The target was a TOPRIM domain-containing protein from Geoglobus, or possibly one domain of it: MIGLREFEKLLRLIEELRIESESGAVILVEGRKDTIALRKLGVRGEIIETSTTSNHSIFDAVGERKVVIFTDWDNKGKKLKTRLSELFRNADTGIWDGVSAITGRYIHSVEELPDFIESLYIHHRKRM

The starting binder was a 120-residue nanobody (VHH): QVQLQESGGGLVQPGGSLRLSCAASGSISSIYVMGWYRQAPGKQREQVATIIGNFLTRYADSVKGRFTISRDNAKNTVYLQMNSLKPEDTAVYYCNAEYFGGRGITRESWGQGTQVTVSS

Computed backbone of the complex, before any changes:
Amino acid sequence: MIGLREFEKLLRLIEELRIESESGAVILVEGRKDTIALRKLGVRGEIIETSTTSNHSIFDAVGERKVVIFTDWDNKGKKLKTRLSELFRNADTGIWDGVSAITGRYIHSVEELPDFIESLYIHHRKRM
Amino acid sequence: QVQLQESGGGLVQPGGSLRLSCAASGSISSIYVMGWYRQAPGKQREQVATIIGNFLTRYADSVKGRFTISRDNAKNTVYLQMNSLKPEDTAVYYCNAEYFGGRGITRESWGQGTQVTVSS
């Protein structure tokens, strides 16, 4: 299980993602399960599910808005992140980098984040 | 240090509703969980509802579907909407905040409590 410092950093990264979304950034994920997970984490702005949306449609929907890439951090998700970064050269991947660095030994997907965060809280509260 | 002030308690009939508020002040920047606990006479204090950050809510089984926790970070205030109140909900309700204390530890602060009495 990750330590309290990493847990604190993880929560701050999720809050940063929420703030980006609230400020109008478009978040790119793989599919519907990721959207559901991000909604559980309080992300309220526009999310595009790239597995079911053409590049042309993504461009049209995004327009001039900031893009945040938040795919899974398994091999497939990393490849998708790379392709989306080439497509959207100004896209932010810093939140992805931080979250994957903290969680990557334990979970590999956006879908897993809500349960993982709850488990971390329960684990650290027992130490109290 | 974090200080917590509860309000909104009172006497209500079975089936009624109350909304509790808890305002946090002081060194609030590291608060990561806020929540509500309750203690009836002769019983241990029990968790009622907590919210991790602004998003992950947790509820005791006995209050699921009747109580809703929410948080307004701009006001550093957490709310507990209590609907369909029952006599067994009678207790002193305490606000709790958990915050990172640095160097790998967490700290807690408690309010002084607000009485909720559900009686015909």

The site was largely helical. It combined the target's nonpolar Leu4, Phe7, Leu11, Ile14, Leu41 and Ile117 with Tyr121 and the charged Glu8, Arg18, Glu118 and Arg125. The nanobody met it with all three binding loops, CDR1 to CDR3, and the framework residue Tyr37. Residues are numbered sequentially along each chain, without an antibody numbering scheme.

Every structure and every verdict on binding here came from prediction, not measurement. Each step was built on the best design so far, the current lead, and compared with it.

## Step 1: Positions 103, 105 and 107

Arg103Gly, Ile105Thr and Arg107Ser, all in CDR3, were together predicted to strengthen binding and entered the current lead. Arg103 had grazed the target's Arg5, a contact glycine dropped, while threonine brushed Leu4 as isoleucine had. Position 107 had no consistent partner before or after. Removing positive charge near a target arginine may have helped, but no replacement could be credited individually.

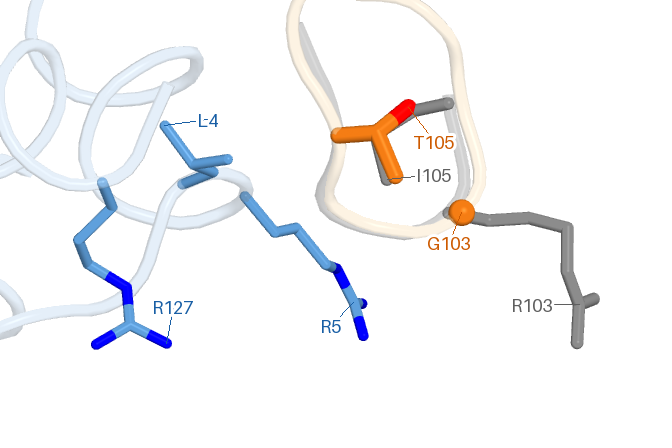
Ile105Thr and Arg103Gly near the target's Leu4, Arg5 and Arg127, with old side chains gray, new ones orange and target residues blue. Here and below, any dashes link polar atoms that lie close in one sampled model; the description keeps to bonds found in a majority of the models.

## Step 2: Positions 98 and 100

With Glu98Lys and Phe100Tyr in CDR3, predicted affinity fell sharply, and the binder could not be placed reliably. Glu98 had hydrogen-bonded to the target's Tyr121 and formed a salt bridge with Arg125, while Phe100 had rested against Glu8 and Leu11. Lysine facing arginine would turn attraction into repulsion, though the added hydroxyl at 100 may also have contributed.

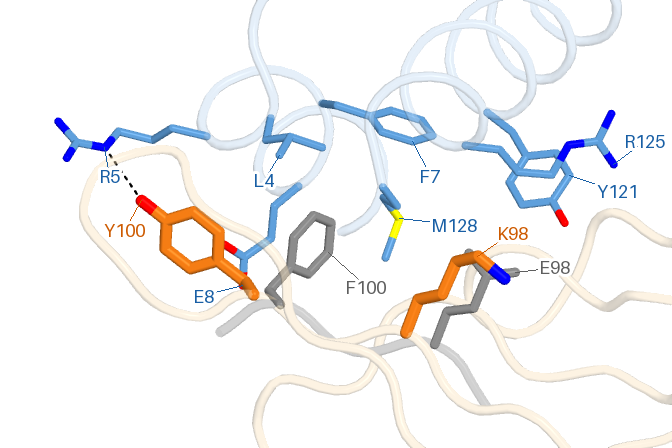
Phe100Tyr and Glu98Lys with the target's Phe7, Glu8, Tyr121 and Arg125.

## Step 3: Positions 32 and 55

Tyr32Lys in CDR1 and Phe55Asn in CDR2 were strongly disfavored by the calculation, which found no dependable binding arrangement. Tyr32 had covered the target's Phe7 and Leu11, and Phe55 had lain against Ile14, Arg18 and Leu41. Polar side chains were probably poor substitutes for rings on these mostly nonpolar patches.

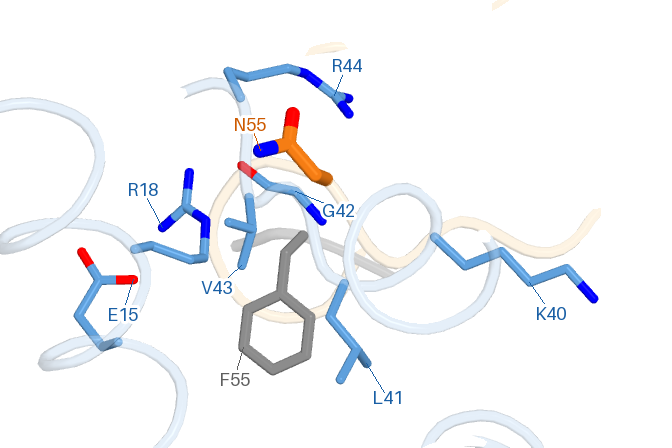
Phe55Asn, overlaid on the earlier design's pose, near the target's Arg18, Lys40 and Leu41.

## Step 4: Position 55

Phe55Leu alone was predicted to bind far more weakly. Leucine left the target's Ile14, Arg18 and Leu41 for Lys40, Gly42 and Arg44. The binder's Phe100 gained Leu4, but its Arg58 lost packing with Glu118, and its Glu108 lost a salt bridge to Arg125. Being hydrophobic was apparently not enough at 55: the ring's size and flatness seemed to matter.

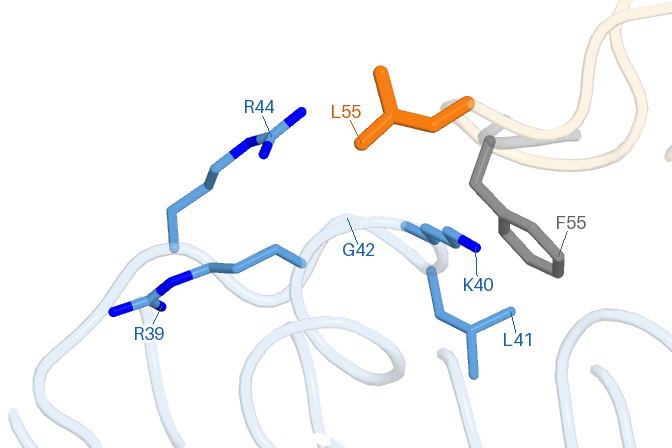
Phe55Leu, with the old binder overlaid on the new pose, beside the target's Lys40, Gly42 and Arg44.

## Step 5: Positions 29, 56 and 100

Ser29Lys, Leu56Phe and Phe100Pro, one in each loop, were predicted to weaken binding greatly. Position 29 gained a backbone hydrogen bond to the target's Arg12. However, Phe56 kept Pro114 and Glu118 without reaching Ile117 as leucine had, and Pro100 kept Glu8 but gave up Leu11. The binder's Glu108 again lost its salt bridge. One new hydrogen bond seemingly could not repay those losses.

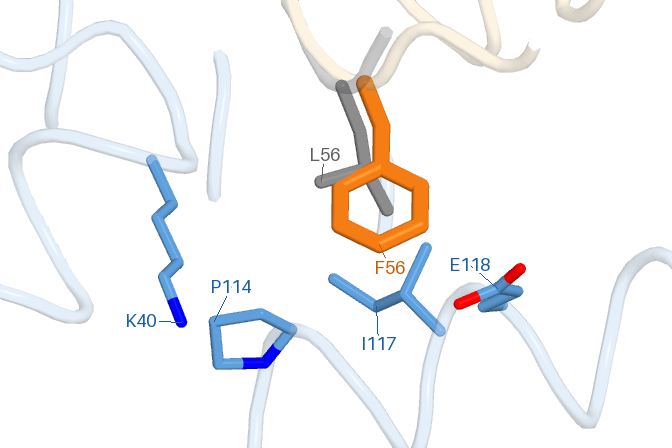
Leu56Phe with the target's Pro114, Ile117 and Glu118.

## Step 6: Positions 29, 56 and 104

After Ser29Trp, Leu56Tyr and Gly104Ile, the design was predicted to bind much worse, and its placement became uncertain. Ser29 had had no regular partner, Leu56 had fitted against the target's Pro114, Ile117 and Glu118, and Gly104 had skimmed Leu4. Every replacement added bulk, so crowding or altered loop shape was plausible, but the culprit could not be identified.

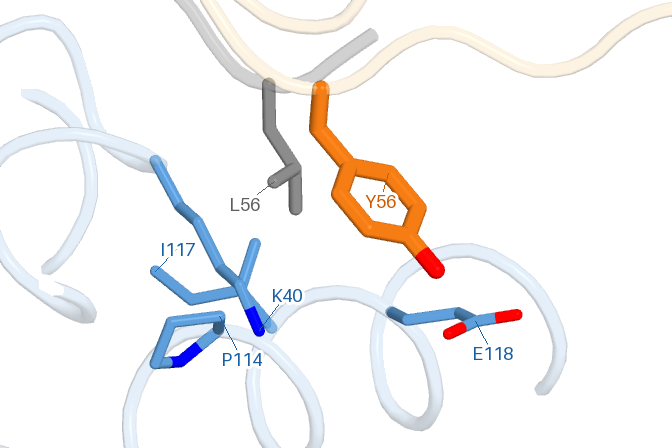
Leu56Tyr near the target's Lys40, Pro114, Ile117 and Glu118.

## Step 7: Position 29

Ser29Val in CDR1 was disfavored by the calculation. Neither side chain made lasting contact with the target, yet the binder's Glu108 lost its salt bridge to Arg125. The local contacts did not explain this.

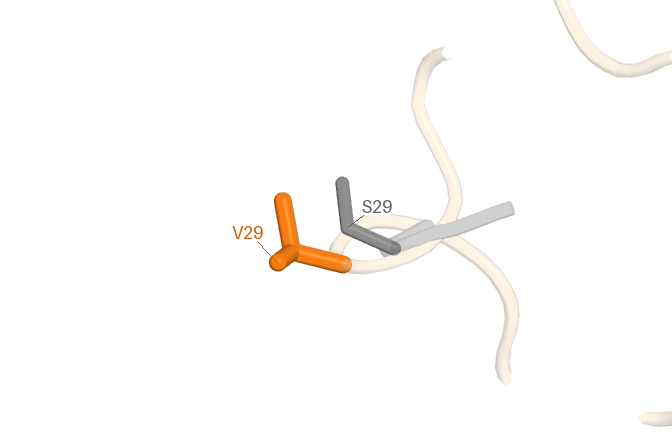
Ser29Val, with no target residue close enough to be drawn.

## Step 8: Positions 56 and 106

Predicted affinity dropped steeply with Leu56Ser and Thr106Ser. Ser56 only brushed the target's Glu118, abandoning Pro114 and Ile117, and Ser106 had a lighter hold on Leu4 than threonine. The binder's Arg58 also lost packing against Glu118 and Ile122. Phe55 and Phe100 picked up nonpolar contacts, apparently too little to compensate for the smaller side chains.

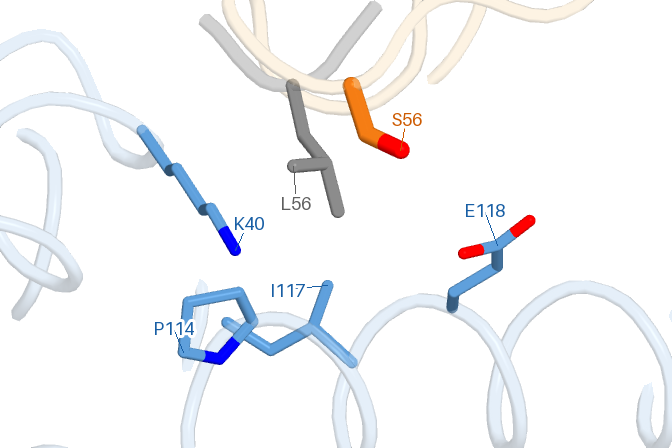
Leu56Ser beside the target's Pro114, Ile117 and Glu118.

## Step 9: Position 55

Phe55Ile was predicted to bind far worse. Isoleucine retained the target's Arg18 and Leu41 but missed Ile14, and the binder's Glu108 switched its salt bridge from Arg125 to Arg127. Like leucine, this smaller side chain seemed unable to span the patch that phenylalanine covered.

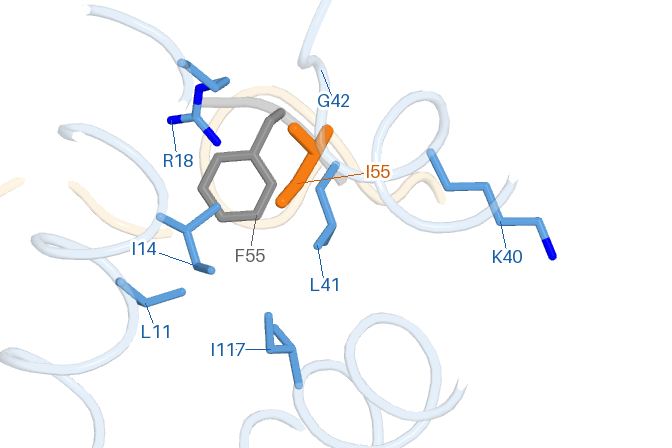
Phe55Ile among the target's Ile14, Arg18 and Leu41.

## Step 10: Positions 52 and 105

The calculation heavily disfavored Ile52Ser with Thr105Ser and yielded no trustworthy complex. Ile52 in CDR2 had leaned on the target's Tyr121, whereas Thr105 had merely grazed Leu4. Losing nonpolar cover for the tyrosine ring was the likelier cause, although the replacements were not separated.

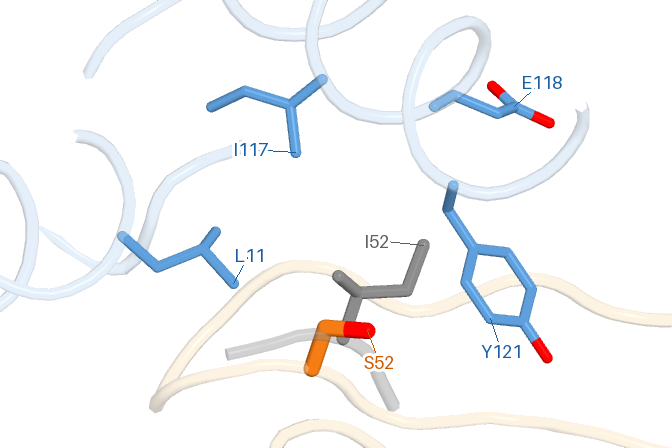
Ile52Ser, superimposed on the earlier design's pose, near the target's Leu11, Ile117 and Tyr121.

## Step 11: Positions 53 and 54

Gly53Ile and Asn54Thr in CDR2 were predicted to weaken binding. Ile53 exchanged a faint contact with the target's Glu15 for packing against Leu11, while Thr54 lost asparagine's light touch on Glu15 and Arg18. The binder's Phe55 and Phe100 gained contacts, but Glu108 lost its bridge to Arg125. Glycine and asparagine accommodate tight turns, so branched replacements may have strained the loop.

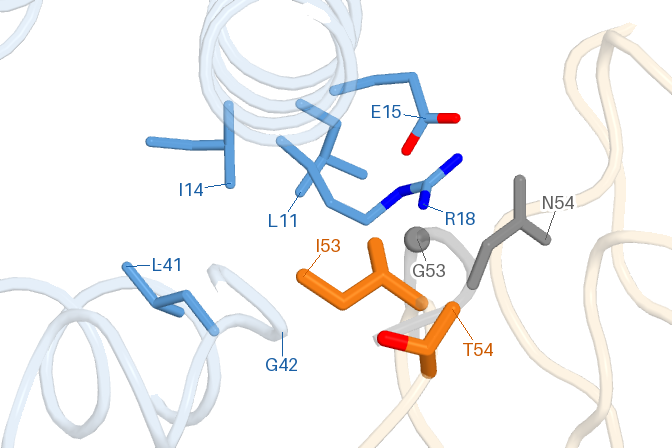
Gly53Ile and Asn54Thr with the target's Leu11, Glu15 and Arg18.

## Step 12: Positions 101 and 106

With Gly101Leu and Thr106Ser in CDR3, the design was predicted to bind more tightly and became the current lead. Position 101 stayed clear of the target, and Ser106 traded firmer packing against Leu4 for light contact with Leu4 and Met128. These contacts did not account for the gain. Serine was evidently acceptable at 106 here, which pointed to Leu56Ser as the main problem in step 8.

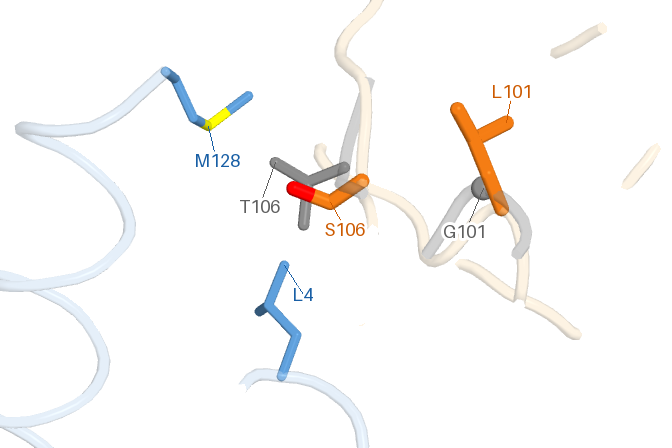
Thr106Ser and Gly101Leu with the target's Leu4 and Met128.

## Step 13: Positions 55 and 100

Phe55Leu combined with Phe100Ser lowered predicted affinity severely. This time leucine contacted the target's Leu11 and Ile14, leaving Arg18 and Leu41. Serine only skimmed Glu8, where Phe100 had covered Leu4, Glu8 and Leu11. Amid other rearrangements, the binder's Glu98 lost its hydrogen bond to Tyr121. Phe55Leu had already been costly alone, so serine's share was unclear.

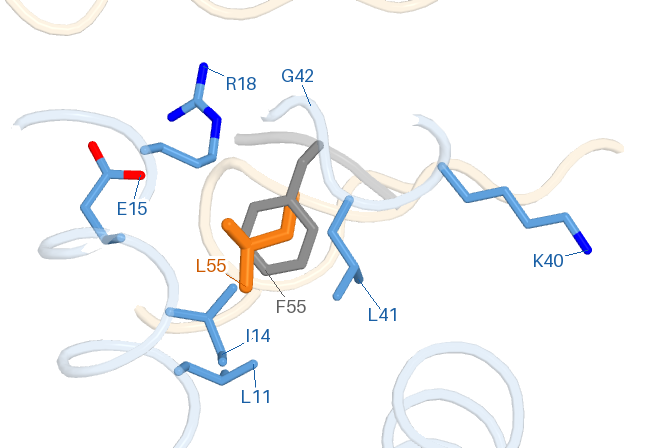
Phe55Leu among the target's Leu11, Ile14, Arg18 and Leu41.

## Step 14: Positions 32, 106 and 108

Tyr32Glu, Ser106Thr and Glu108Asp were predicted to bind far more weakly, with no reliable position on the target. Glutamate put a charge where Tyr32 had met the target's Phe7 and Leu11. Aspartate shortened a side chain that had reached Arg125 and Met128. Either was a better suspect than Thr106, which earlier leads had carried.

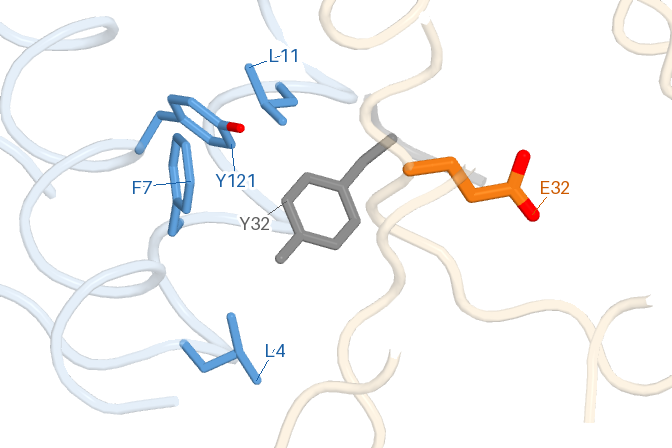
Tyr32Glu near the target's Phe7, Leu11 and Tyr121.

## Step 15: Positions 55 and 56

The pair Phe55Tyr and Leu56Phe was strongly disfavored by the calculation. Tyr55 kept the target's Arg18 and Leu41 but exchanged Ile14 for Gly42, and Phe56 again missed Ile117. The binder's Glu108 also lost its bridge to Arg125. Both side chains were larger yet lost a nonpolar partner, suggesting that fit mattered more than bulk.

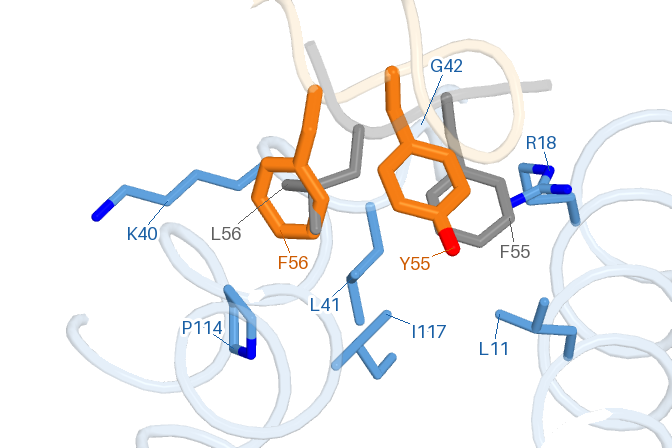
Phe55Tyr and Leu56Phe with the target's Arg18, Leu41, Pro114 and Ile117.

## Step 16: Positions 55, 58 and 106

Phe55Glu, Arg58Ile and Ser106Leu brought a large fall in predicted affinity, and the binder shifted on the target. Glu55 left its hydrophobic patch for a salt bridge with the target's Arg44. Ile58 lay against Glu118, Tyr121 and Ile122 but could not form arginine's salt bridge to Glu118, and Leu106 moved to Glu8. New hydrogen bonds to Tyr121 appeared, while the binder's Tyr37 lost its bond to Arg125. The new pairings apparently could not replace the original ones.

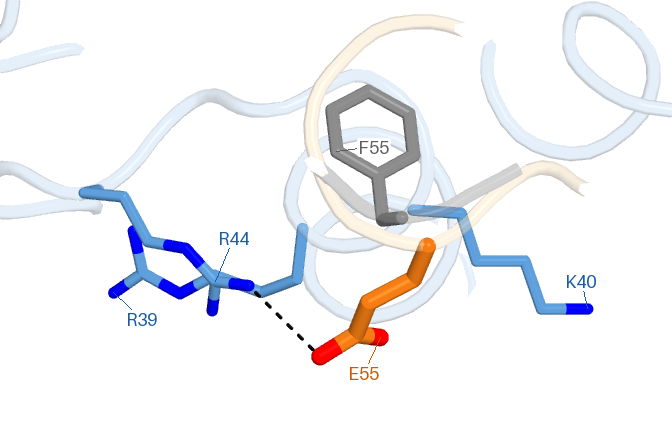
Phe55Glu, with the old binder superimposed on the new pose, near the target's Arg39, Lys40 and Arg44.

## Step 17: Position 33

Val33Ala in CDR1 was predicted to bind better and was carried into the current lead. Alanine still touched the target's Tyr121, as valine had. The binder's Tyr32 and Thr50 now also packed against that ring, and Tyr37 against Arg125. Trimming the side chain probably let its neighbors settle closer.

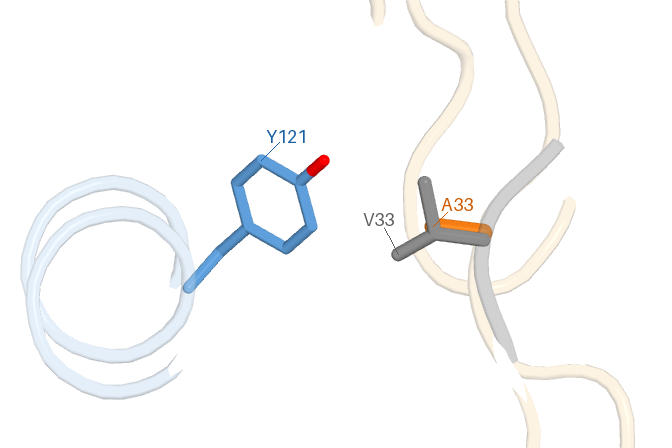
Val33Ala beside the target's Tyr121.

## What this target wanted

The best design overall came from step 17 and carried Val33Ala, Gly101Leu, Arg103Gly, Ile105Thr, Thr106Ser and Arg107Ser. Its interface was modelled with confidence, and it was predicted to bind far more tightly than the starting nanobody.

Its sequence was: QVQLQESGGGLVQPGGSLRLSCAASGSISSIYAMGWYRQAPGKQREQVATIIGNFLTRYADSVKGRFTISRDNAKNTVYLQMNSLKPEDTAVYYCNAEYFLGGGTSSESWGQGTQVTVSS

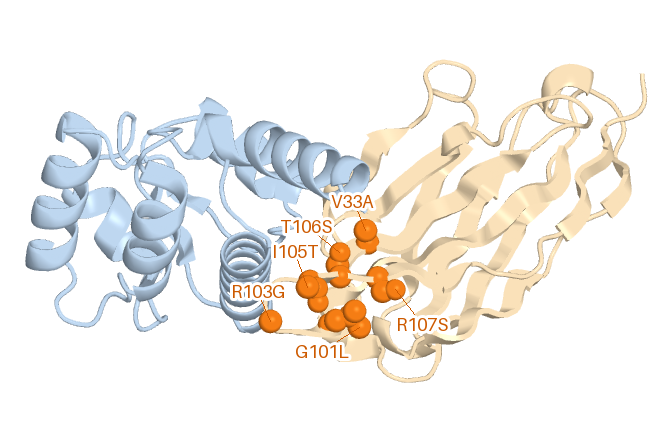
The whole final complex, with the target pale blue, the binder pale orange and side chains that differ from the start as orange spheres.

The predictions favored preserving the main contacts and adjusting around them. The clearest preference was phenylalanine at binder position 55, spanning the target's Ile14, Arg18 and Leu41. Around the target's Tyr121, alanine was favored over valine at 33, alongside the binder's Thr50 and Ile52.

Other preferences were less certain because they rested on combined replacements. They pointed to leucine at 56 against the target's Pro114 and Ile117, and to the rings of Tyr32 and Phe100 over its Phe7 and Leu11. They also favored complementary charges: the binder's Arg58 opposite Glu118, and Glu98 and Glu108 opposite Arg125, which Tyr37 also hydrogen-bonded. At the edge of the interface, CDR3 accepted small, uncharged residues at 103 and 105 to 107.

The calculations argued against putting polar or charged residues on the nonpolar patches, resizing 55 or 56, or reversing the charge facing Arg125. Many disfavored designs lost the Glu108–Arg125 salt bridge through replacements elsewhere, so a new contact was best judged by what happened across the whole interface.